# Designing a minibinder for a DUF6306 domain

How can a small protein grip a surface crowded with charge? That was the problem posed by a mostly helical site on a DUF6306 domain-containing protein from Pseudomonadaceae. Long, flexible arginines shared the site with aspartates, a histidine, and small alanine and cysteine side chains. Charged groups are comfortable in water, so a binder had to repay them for any water it displaced.

The target sequence, possibly one domain of the protein: MNNNEREALIAAFNELLAAERAGAQVAAASLKEVQSEAQRSVLQQIHRGEADSCRRLRDCLLQMGAEPTRERGAFYEKCMAIPDLVERLKLVDRGQQWVIRKLEALLPQLGDPRLREEMEAVLVTHRDNSHDYAARAGQL

The starting binder: MSEIERKLKELGVDYEEFKEDFEDFFGLPFDSISGEDFDPKTAKEQLAKLTPEQMKQLEESMDEFLDTMMKNYPPDVKEVIRGLLIALLAAQ

Predicted structure:
Amino acid sequence: MNNNEREALIAAFNELLAAERAGAQVAAASLKEVQSEAQRSVLQQIHRGEADSCRRLRDCLLQMGAEPTRERGAFYEKCMAIPDLVERLKLVDRGQQWVIRKLEALLPQLGDPRLREEMEAVLVTHRDNSHDYAARAGQL
Amino acid sequence: MSEIERKLKELGVDYEEFKEDFEDFFGLPFDSISGEDFDPKTAKEQLAKLTPEQMKQLEESMDEFLDTMMKNYPPDVKEVIRGLLIALLAAQ
Repeated sequence: MNNNEREALIAAFNELLAAERAGAQVAAASLKEVQSEAQRSVLQQIHRGEADSCRRLRDCLLQMGAEPTRERGAFYEKCMAIPDLVERLKLVDRGQQWVIRKLEALLPQLGDPRLREEMEAVLVTHRDNSHDYAARAGQL
Repeated sequence: MSEIERKLKELGVDYEEFKEDFEDFFGLPFDSISGEDFDPKTAKEQLAKLTPEQMKQLEESMDEFLDTMMKNYPPDVKEVIRGLLIALLAAQ
């Protein structure tokens, strides 16, 4: 991997990390607003997945010798500006779909098997959580 | 160095990484709950005031944090951290 490819990968991981941090914090704040067990269950699953993804992305960045960003993405403020929890969750799921698309584009470029394994885990988690959200959306 | 930071170091926990894990999971800085004037007597008194449901939710939150952010630590280390965090959060 040349320096330009390494720097682009670090930037991509940090972009994802900032987004995942924002998503985890949206889910944590939203869990204080739930009005049903269906809402709680969906948000608990998303929260776990987003927080786990933060840890995995930080580990990938540290393995590459890079400093993980301390930033939380602007997605947090965008989500929290939506007062209705059902509508907020729609935007949260669009965020999950964004991560899925980024990882689908990124994974073929990862030569390192440890980095690939970590990002495959993030992808699977987001696919599962987005699928589960979609299956339950009419009941939220 | 605070007593909490000293305890975490004794357990082999990197304090700066722990604070990042806590903030990433809970959305608040660990320093906001871990001030140097933590009082174990106050924590015990606050824990005694929790309803069974409040205590269950606090315990579940700590288990989720440990299982998500600290899953690679030995169980005995996680159990000590669990007790410490429950006491810190209850004393809020």

Binder helix 2 presented E20, D21 and D24 to a cluster of target arginines (R21, R55, R58 and R70), and F25 to target H47 and A51. From helix 5, E64 paired with target R48, while T68 and M69 rested on target A51. In the following loop, K71 paired with target D52.

All structures and outcomes here were computed, with each effect judged at a predicted interface rather than measured. Each step made swaps in the current lead, meaning the best binder so far.

## Step 1: D21->Q + D24->N

Given D21->Q + D24->N, the binder was predicted to bind far worse than the starting design. D21 had formed salt bridges with target R55 and R58, and D24 with target R21 and R58. With both acids turned into neutral amides, the binder could not be placed reliably. Removing so much charge opposite the arginines probably cost more than amide hydrogen bonds could repay.

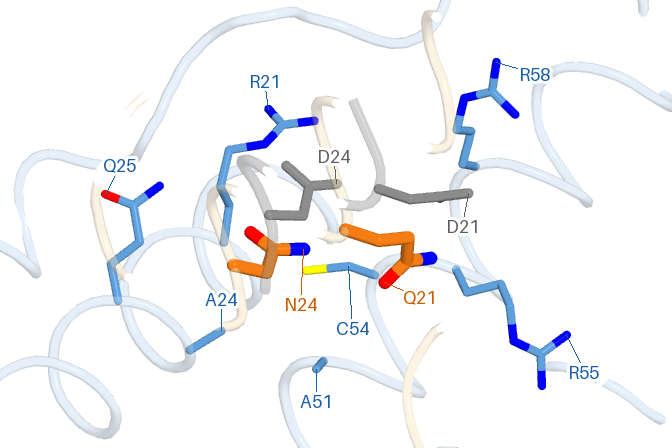
D21->Q + D24->N near target R21, R55 and R58, with old side chains gray, new ones orange and target residues blue. Throughout, dashed lines are the polar contacts of just the one model drawn; the text goes by what most predictions agree on, which may be fewer bonds.

## Step 2: T68->I

Following T68->I, the target was expected to be bound better than by the starting design. On helix 5, threonine had rested against target A51 and D52; isoleucine kept those neighbors and also reached target R48. Both side chains are beta-branched, but isoleucine is larger and has no hydroxyl, which plausibly suited an alanine methyl and the carbon stem of an arginine. This design became the current lead.

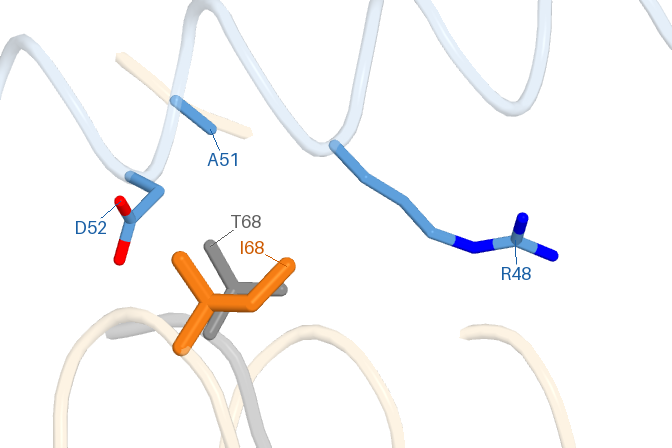
T68->I beside target R48, A51 and D52.

## Step 3: Q57->Y + K71->Q

Applied to the current lead, Q57->Y + K71->Q strongly disfavored predicted binding. Q57, on helix 5, had only grazed target R40, and K71 had sat near the like charge of target R56. Neutralizing that lysine might have seemed harmless, yet no dependable complex emerged. The old contacts did not explain the loss.

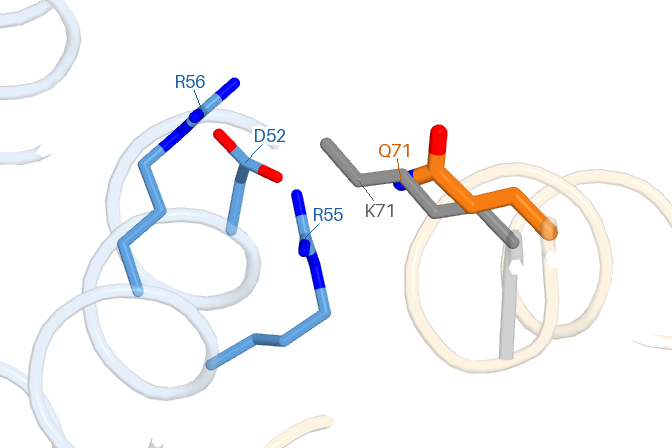
K71->Q near target D52, R55 and R56.

## Step 4: E64->R

My read on E64->R was a large predicted loss in affinity. In the current lead, the glutamate only brushed target R48, and the arginine similarly brushed target Q44 and R48. Such light contacts explained little, although a positive charge in place of a negative one near an arginine may have been repulsive even at a distance.

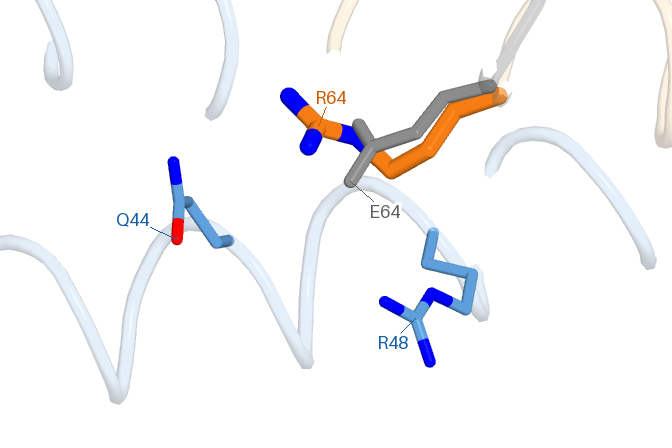
E64->R beside target Q44 and R48.

## Step 5: D24->N

With D24->N alone, the binder was expected to bind worse than the current lead. Asparagine lay against target R21 and C54 but gave up the salt bridges to target R21 and R58. Binder E17 and E20 lost salt bridges too, although E16 gained one with target R70. The amide apparently surrendered charge pairing without offering enough in exchange.

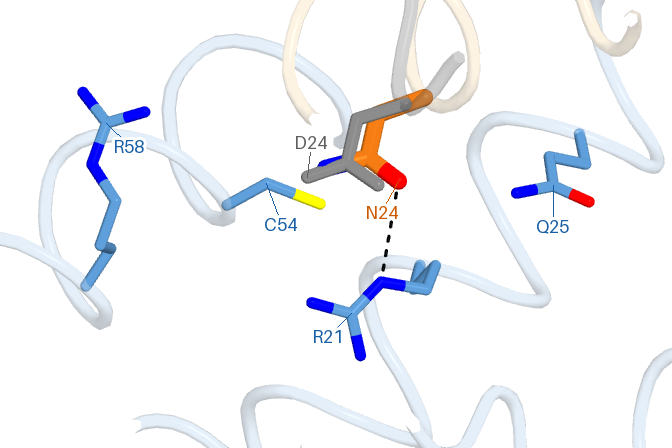
D24->N among target R21, C54 and R58.

## Step 6: E20->K + Q57->V

After E20->K + Q57->V, predicted binding was far weaker than the current lead's. E20 had bridged to target R21, R58 and R70, whereas Q57 had scarcely met target R40. The variant had no trustworthy placement. A lysine facing clustered arginines was the likelier culprit, but the swaps were not separated.

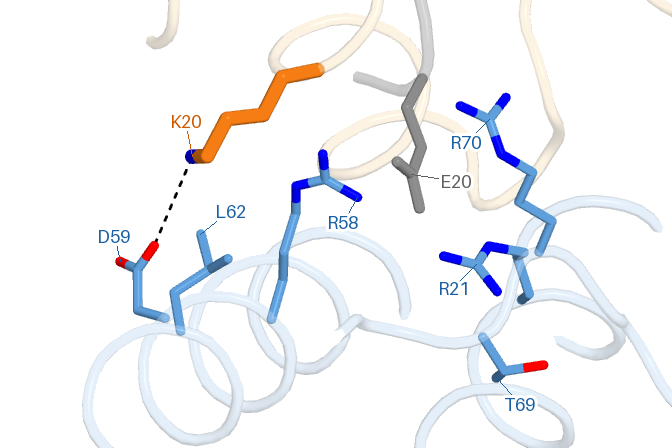
E20->K facing target R21, R58 and R70.

## Step 7: E20->D + D24->I

Made in the current lead, E20->D + D24->I favored modelled binding. The shorter acid at position 20 kept the salt bridges to target R21, R58 and R70. Position 24 traded its own for packing against target A51 and C54, while binder E17 and D21 lost their pairing with target R55.

Unlike asparagine, isoleucine could plausibly compensate for the missing charge by covering a small nonpolar patch, though the gain belonged to the pair. Both swaps were carried forward.

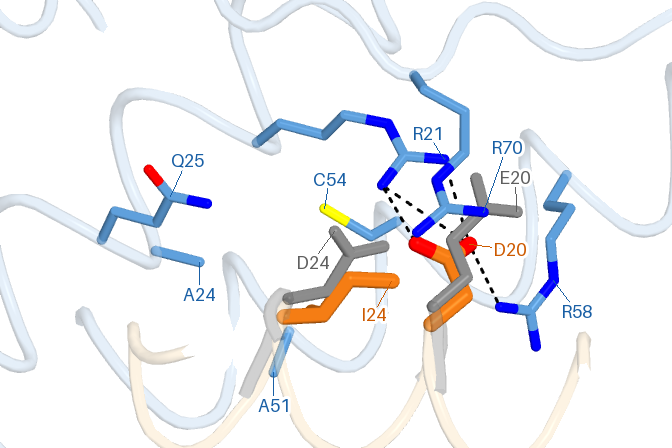
E20->D + D24->I with target R21, A51, C54, R58 and R70.

## Step 8: D21->H + A87->L

For D21->H + A87->L, the prediction was a probable gain in affinity. Histidine replaced the salt bridge to target R58 with a hydrogen bond and packing, both natural for a polar ring beside an arginine. Binder E23 gained a backbone hydrogen bond with target Q25, and M69 gained contact with target R55. Position 87, on helix 6, made no lasting target contact before or after, but an indirect contribution could not be excluded. Both swaps joined the current lead.

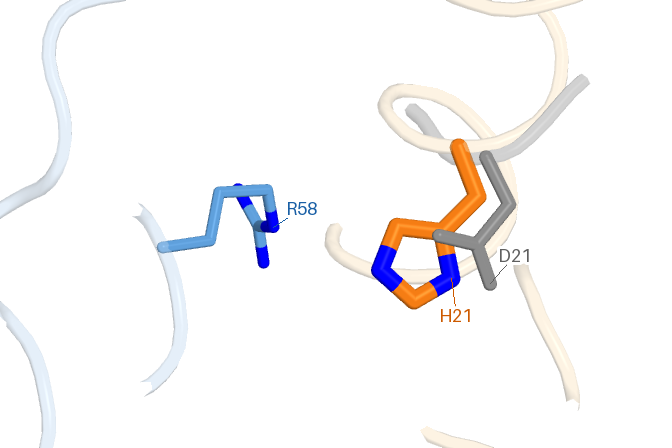
D21->H beside target R58.

## Step 9: F25->K + F26->Y

Given F25->K + F26->Y, the binder was predicted to bind far worse. Lysine retained the packing and backbone hydrogen bond with target H47, and position 26 still only skimmed target A28, now also K32. Elsewhere, D20 let go of target R70, and E23 of target Q25. Replacing an aromatic ring with a charge may have unsettled helix 2, though the tyrosine could also have been responsible.

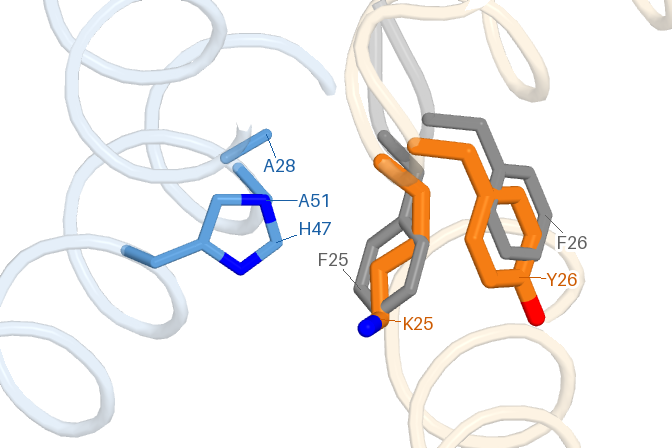
F25->K + F26->Y near target A28, H47 and A51.

## Step 10: M69->N + K71->E

Following M69->N + K71->E, the target was expected to be held far more weakly than by the current lead. M69 had lain against target A51 and R55, and K71 against target R55. Although glutamate might have attracted that arginine, no reliable bound arrangement appeared. Shorter polar side chains perhaps could not replace the packing of methionine and the lysine stem.

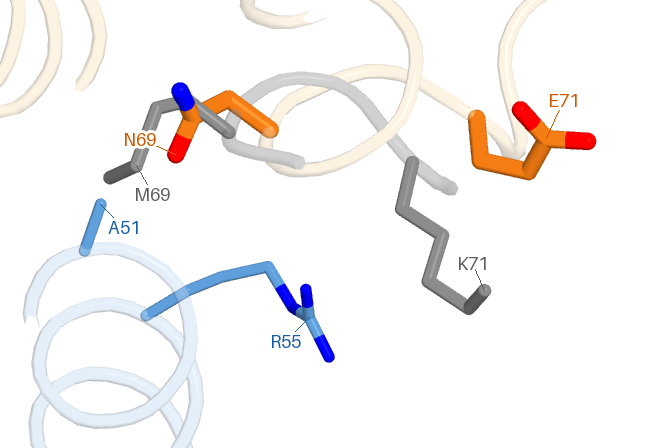
M69->N + K71->E near target A51 and R55, with the variant overlaid on the earlier pose.

## Step 11: D20->S + I68->R

Applied to the current lead, D20->S + I68->R heavily disfavored computed binding, leaving the binder's position uncertain. Serine could not reproduce the salt bridges from D20 to target R21, R58 and R70. Arginine put a positive charge where I68 had nestled against target R48, A51 and D52. Either change could have done the damage.

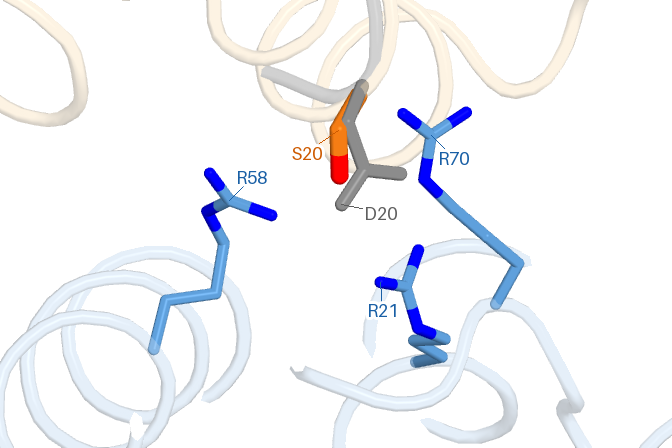
D20->S near target R21, R58 and R70, with the variant overlaid on the earlier pose.

## Step 12: D20->S + E23->H

My read on D20->S + E23->H was a large drop in predicted affinity. D20 had engaged the target's arginine cluster and E23 had shared a backbone hydrogen bond with target Q25, but the variant could not be positioned with confidence. The recurrence of serine cast suspicion on losing the acid at position 20, without isolating it.

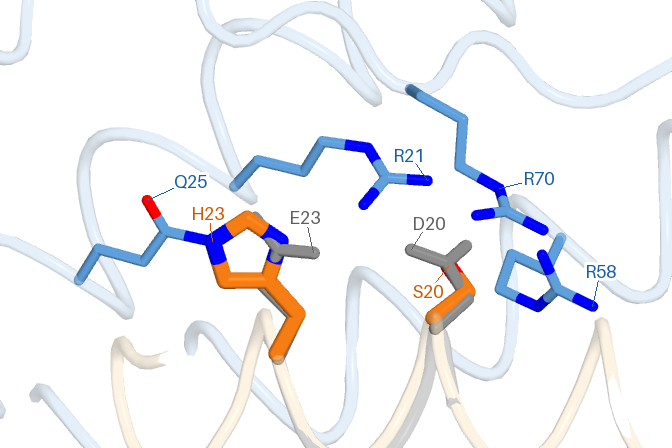
D20->S + E23->H near target R21, Q25, R58 and R70, with the variant overlaid on the earlier pose.

## Step 13: F25->Y

With F25->Y, the binder was expected to bind about as well as before. Tyrosine preserved the packing and backbone hydrogen bond with target H47, although E23 lost its bond to target Q25. The added hydroxyl seemed tolerated but found no new partner, and the current lead kept phenylalanine.

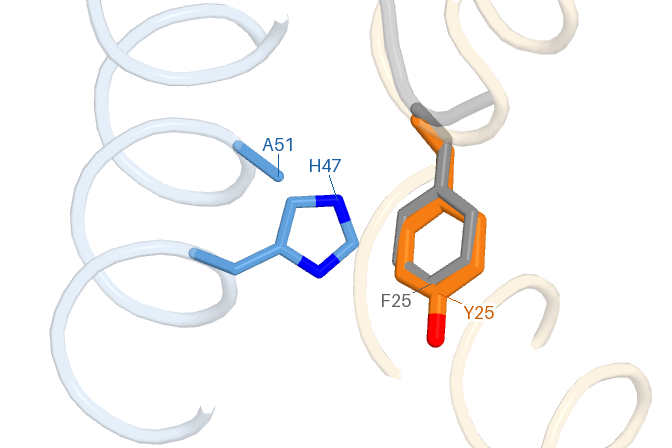
F25->Y beside target H47 and A51.

## Step 14: F25->H

After F25->H, the target was predicted to be bound less well than by the current lead. Histidine made the same kinds of contact with target H47, so the contacts alone did not explain the decline. Its smaller, more polar ring may have covered the surface less effectively than phenylalanine or tyrosine.

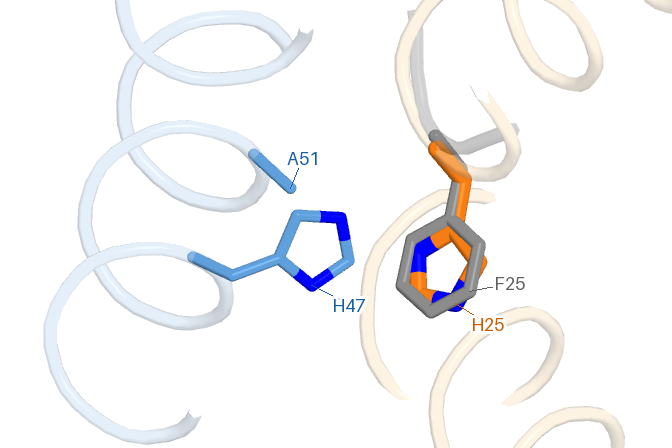
F25->H beside target H47 and A51.

## Step 15: F25->L + E64->W

Made in the current lead, F25->L + E64->W strongly disfavored modelled binding. Leucine maintained the contacts with target H47. Tryptophan lay against target R48 but lacked the salt bridge that E64 made in this lead. Binder H21 and I68 lost packing with target R58 and R48, respectively, and E23 lost its bond to target Q25. The missing acid, the missing phenyl ring or both may have mattered.

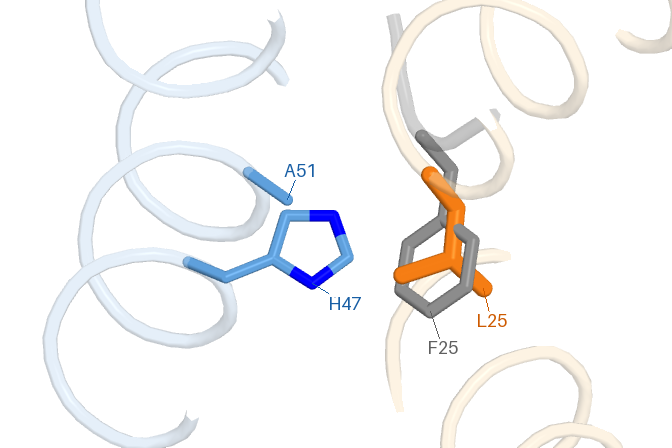
F25->L beside target H47 and A51.

## Step 16: E23->K + F26->Y

For E23->K + F26->Y, the prediction was a large loss in affinity. E23 had bonded with target Q25, and F26 had grazed target A28. The binder now sat differently, with both new side chains just reaching target R55. Reversing a charge near an arginine-rich surface was a possible cause, inseparable here from the tyrosine.

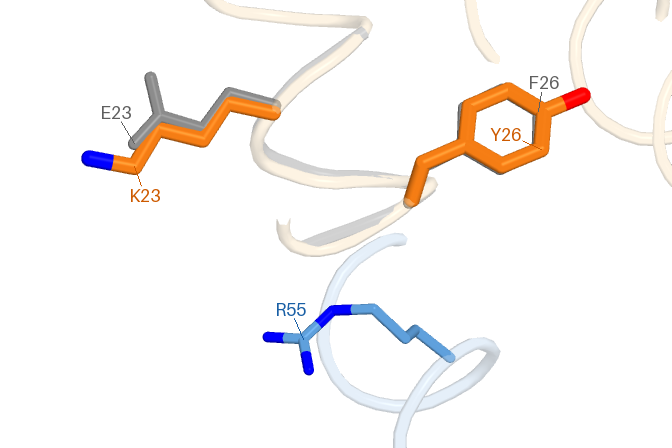
E23->K + F26->Y near target R55, with the old binder overlaid on the new pose.

## Step 17: E17->K

Given E17->K, the binder was predicted to bind much as before. On helix 2, glutamate had paired with target R58. Lysine sat near that like charge but formed a salt bridge with neighboring target D59, which plausibly offset the penalty. The current lead retained E17.

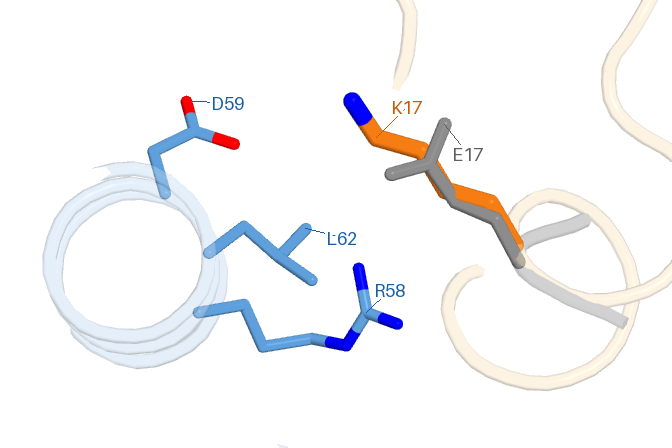
E17->K near target R58, D59 and L62.

## Step 18: E64->W + K71->Y

Following E64->W + K71->Y, computed binding fell far below the current lead's, and the binder adopted another pose. Position 64 left target R48 for target L17, R21, R58 and R70. Position 71 left target R55 to contact target Q25 and Y76 and hydrogen-bond with target R72. These new partners apparently made a poor substitute for the original interface.

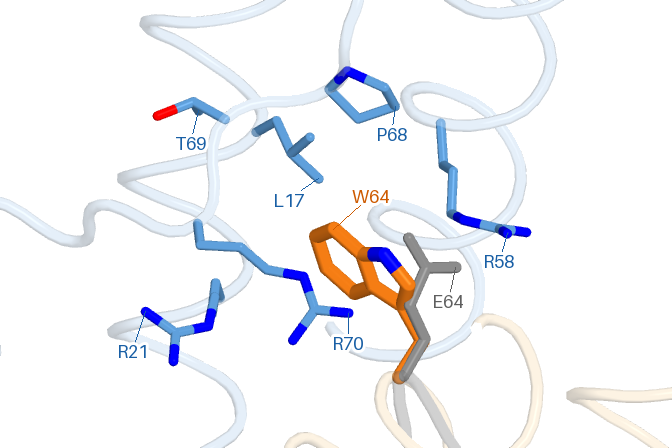
E64->W among target L17, R21, R58 and R70, with the old binder overlaid on the new pose.

## Step 19: F26->Y + K71->L

Applied to the current lead, F26->Y + K71->L sharply disfavored predicted binding. The binder again moved: position 26 went from skimming target A28 to skimming target R55, while position 71 left that arginine for target Q25, A28 and A29. The contacts did not reveal which swap drove the shift.

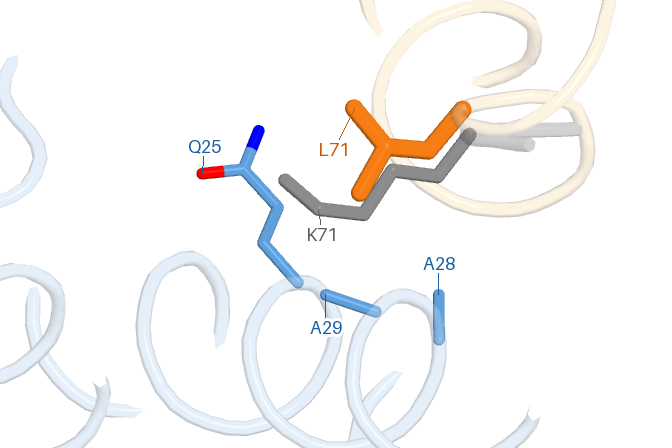
K71->L near target Q25, A28 and A29, with the old binder overlaid on the new pose.

## The final design and what the target wanted

The best design came from step 8 and carried E20->D + D21->H + D24->I + T68->I + A87->L. Its interface was modelled confidently, and its predicted binding was far better than the starting design's.

Its sequence: MSEIERKLKELGVDYEEFKDHFEIFFGLPFDSISGEDFDPKTAKEQLAKLTPEQMKQLEESMDEFLDIMMKNYPPDVKEVIRGLLILLLAAQ

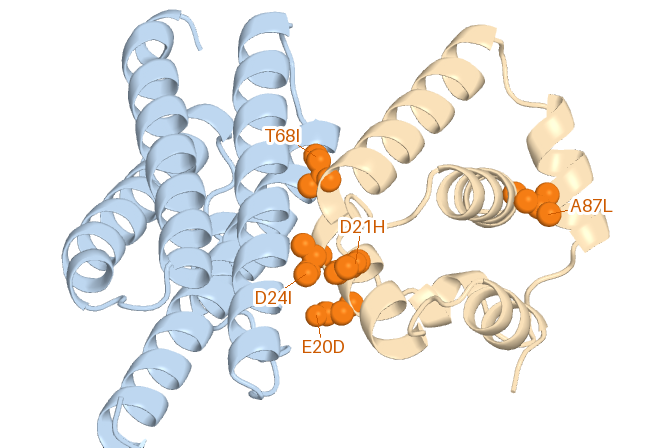
The final complex, with the target pale blue, the binder pale orange and side chains that differ from the start as orange spheres.

The predictions favored a mixture of charge pairing and nonpolar packing. On helix 2, that meant an acid at position 20 facing target R21, R58 and R70, isoleucine at 24 over target A51 and C54, and phenylalanine or tyrosine at 25 against target H47. Histidine at 21 appeared to suit target R58, although it, like D20 and I24, arrived in a paired swap. Position 17 accepted either glutamate or lysine.

On helix 5 and the following loop, the predictions favored isoleucine at 68, the only gain isolated to a single swap, along with keeping glutamate at 64 near target R48, and methionine at 69 and lysine at 71 against target R55.

They argued against asparagine at binder position 24, histidine at 25 and arginine at 64. On the less direct evidence of paired swaps, they also discouraged removing the acid at 20 or 23, placing tyrosine at 26 or arginine at 68, and replacing M69 or K71.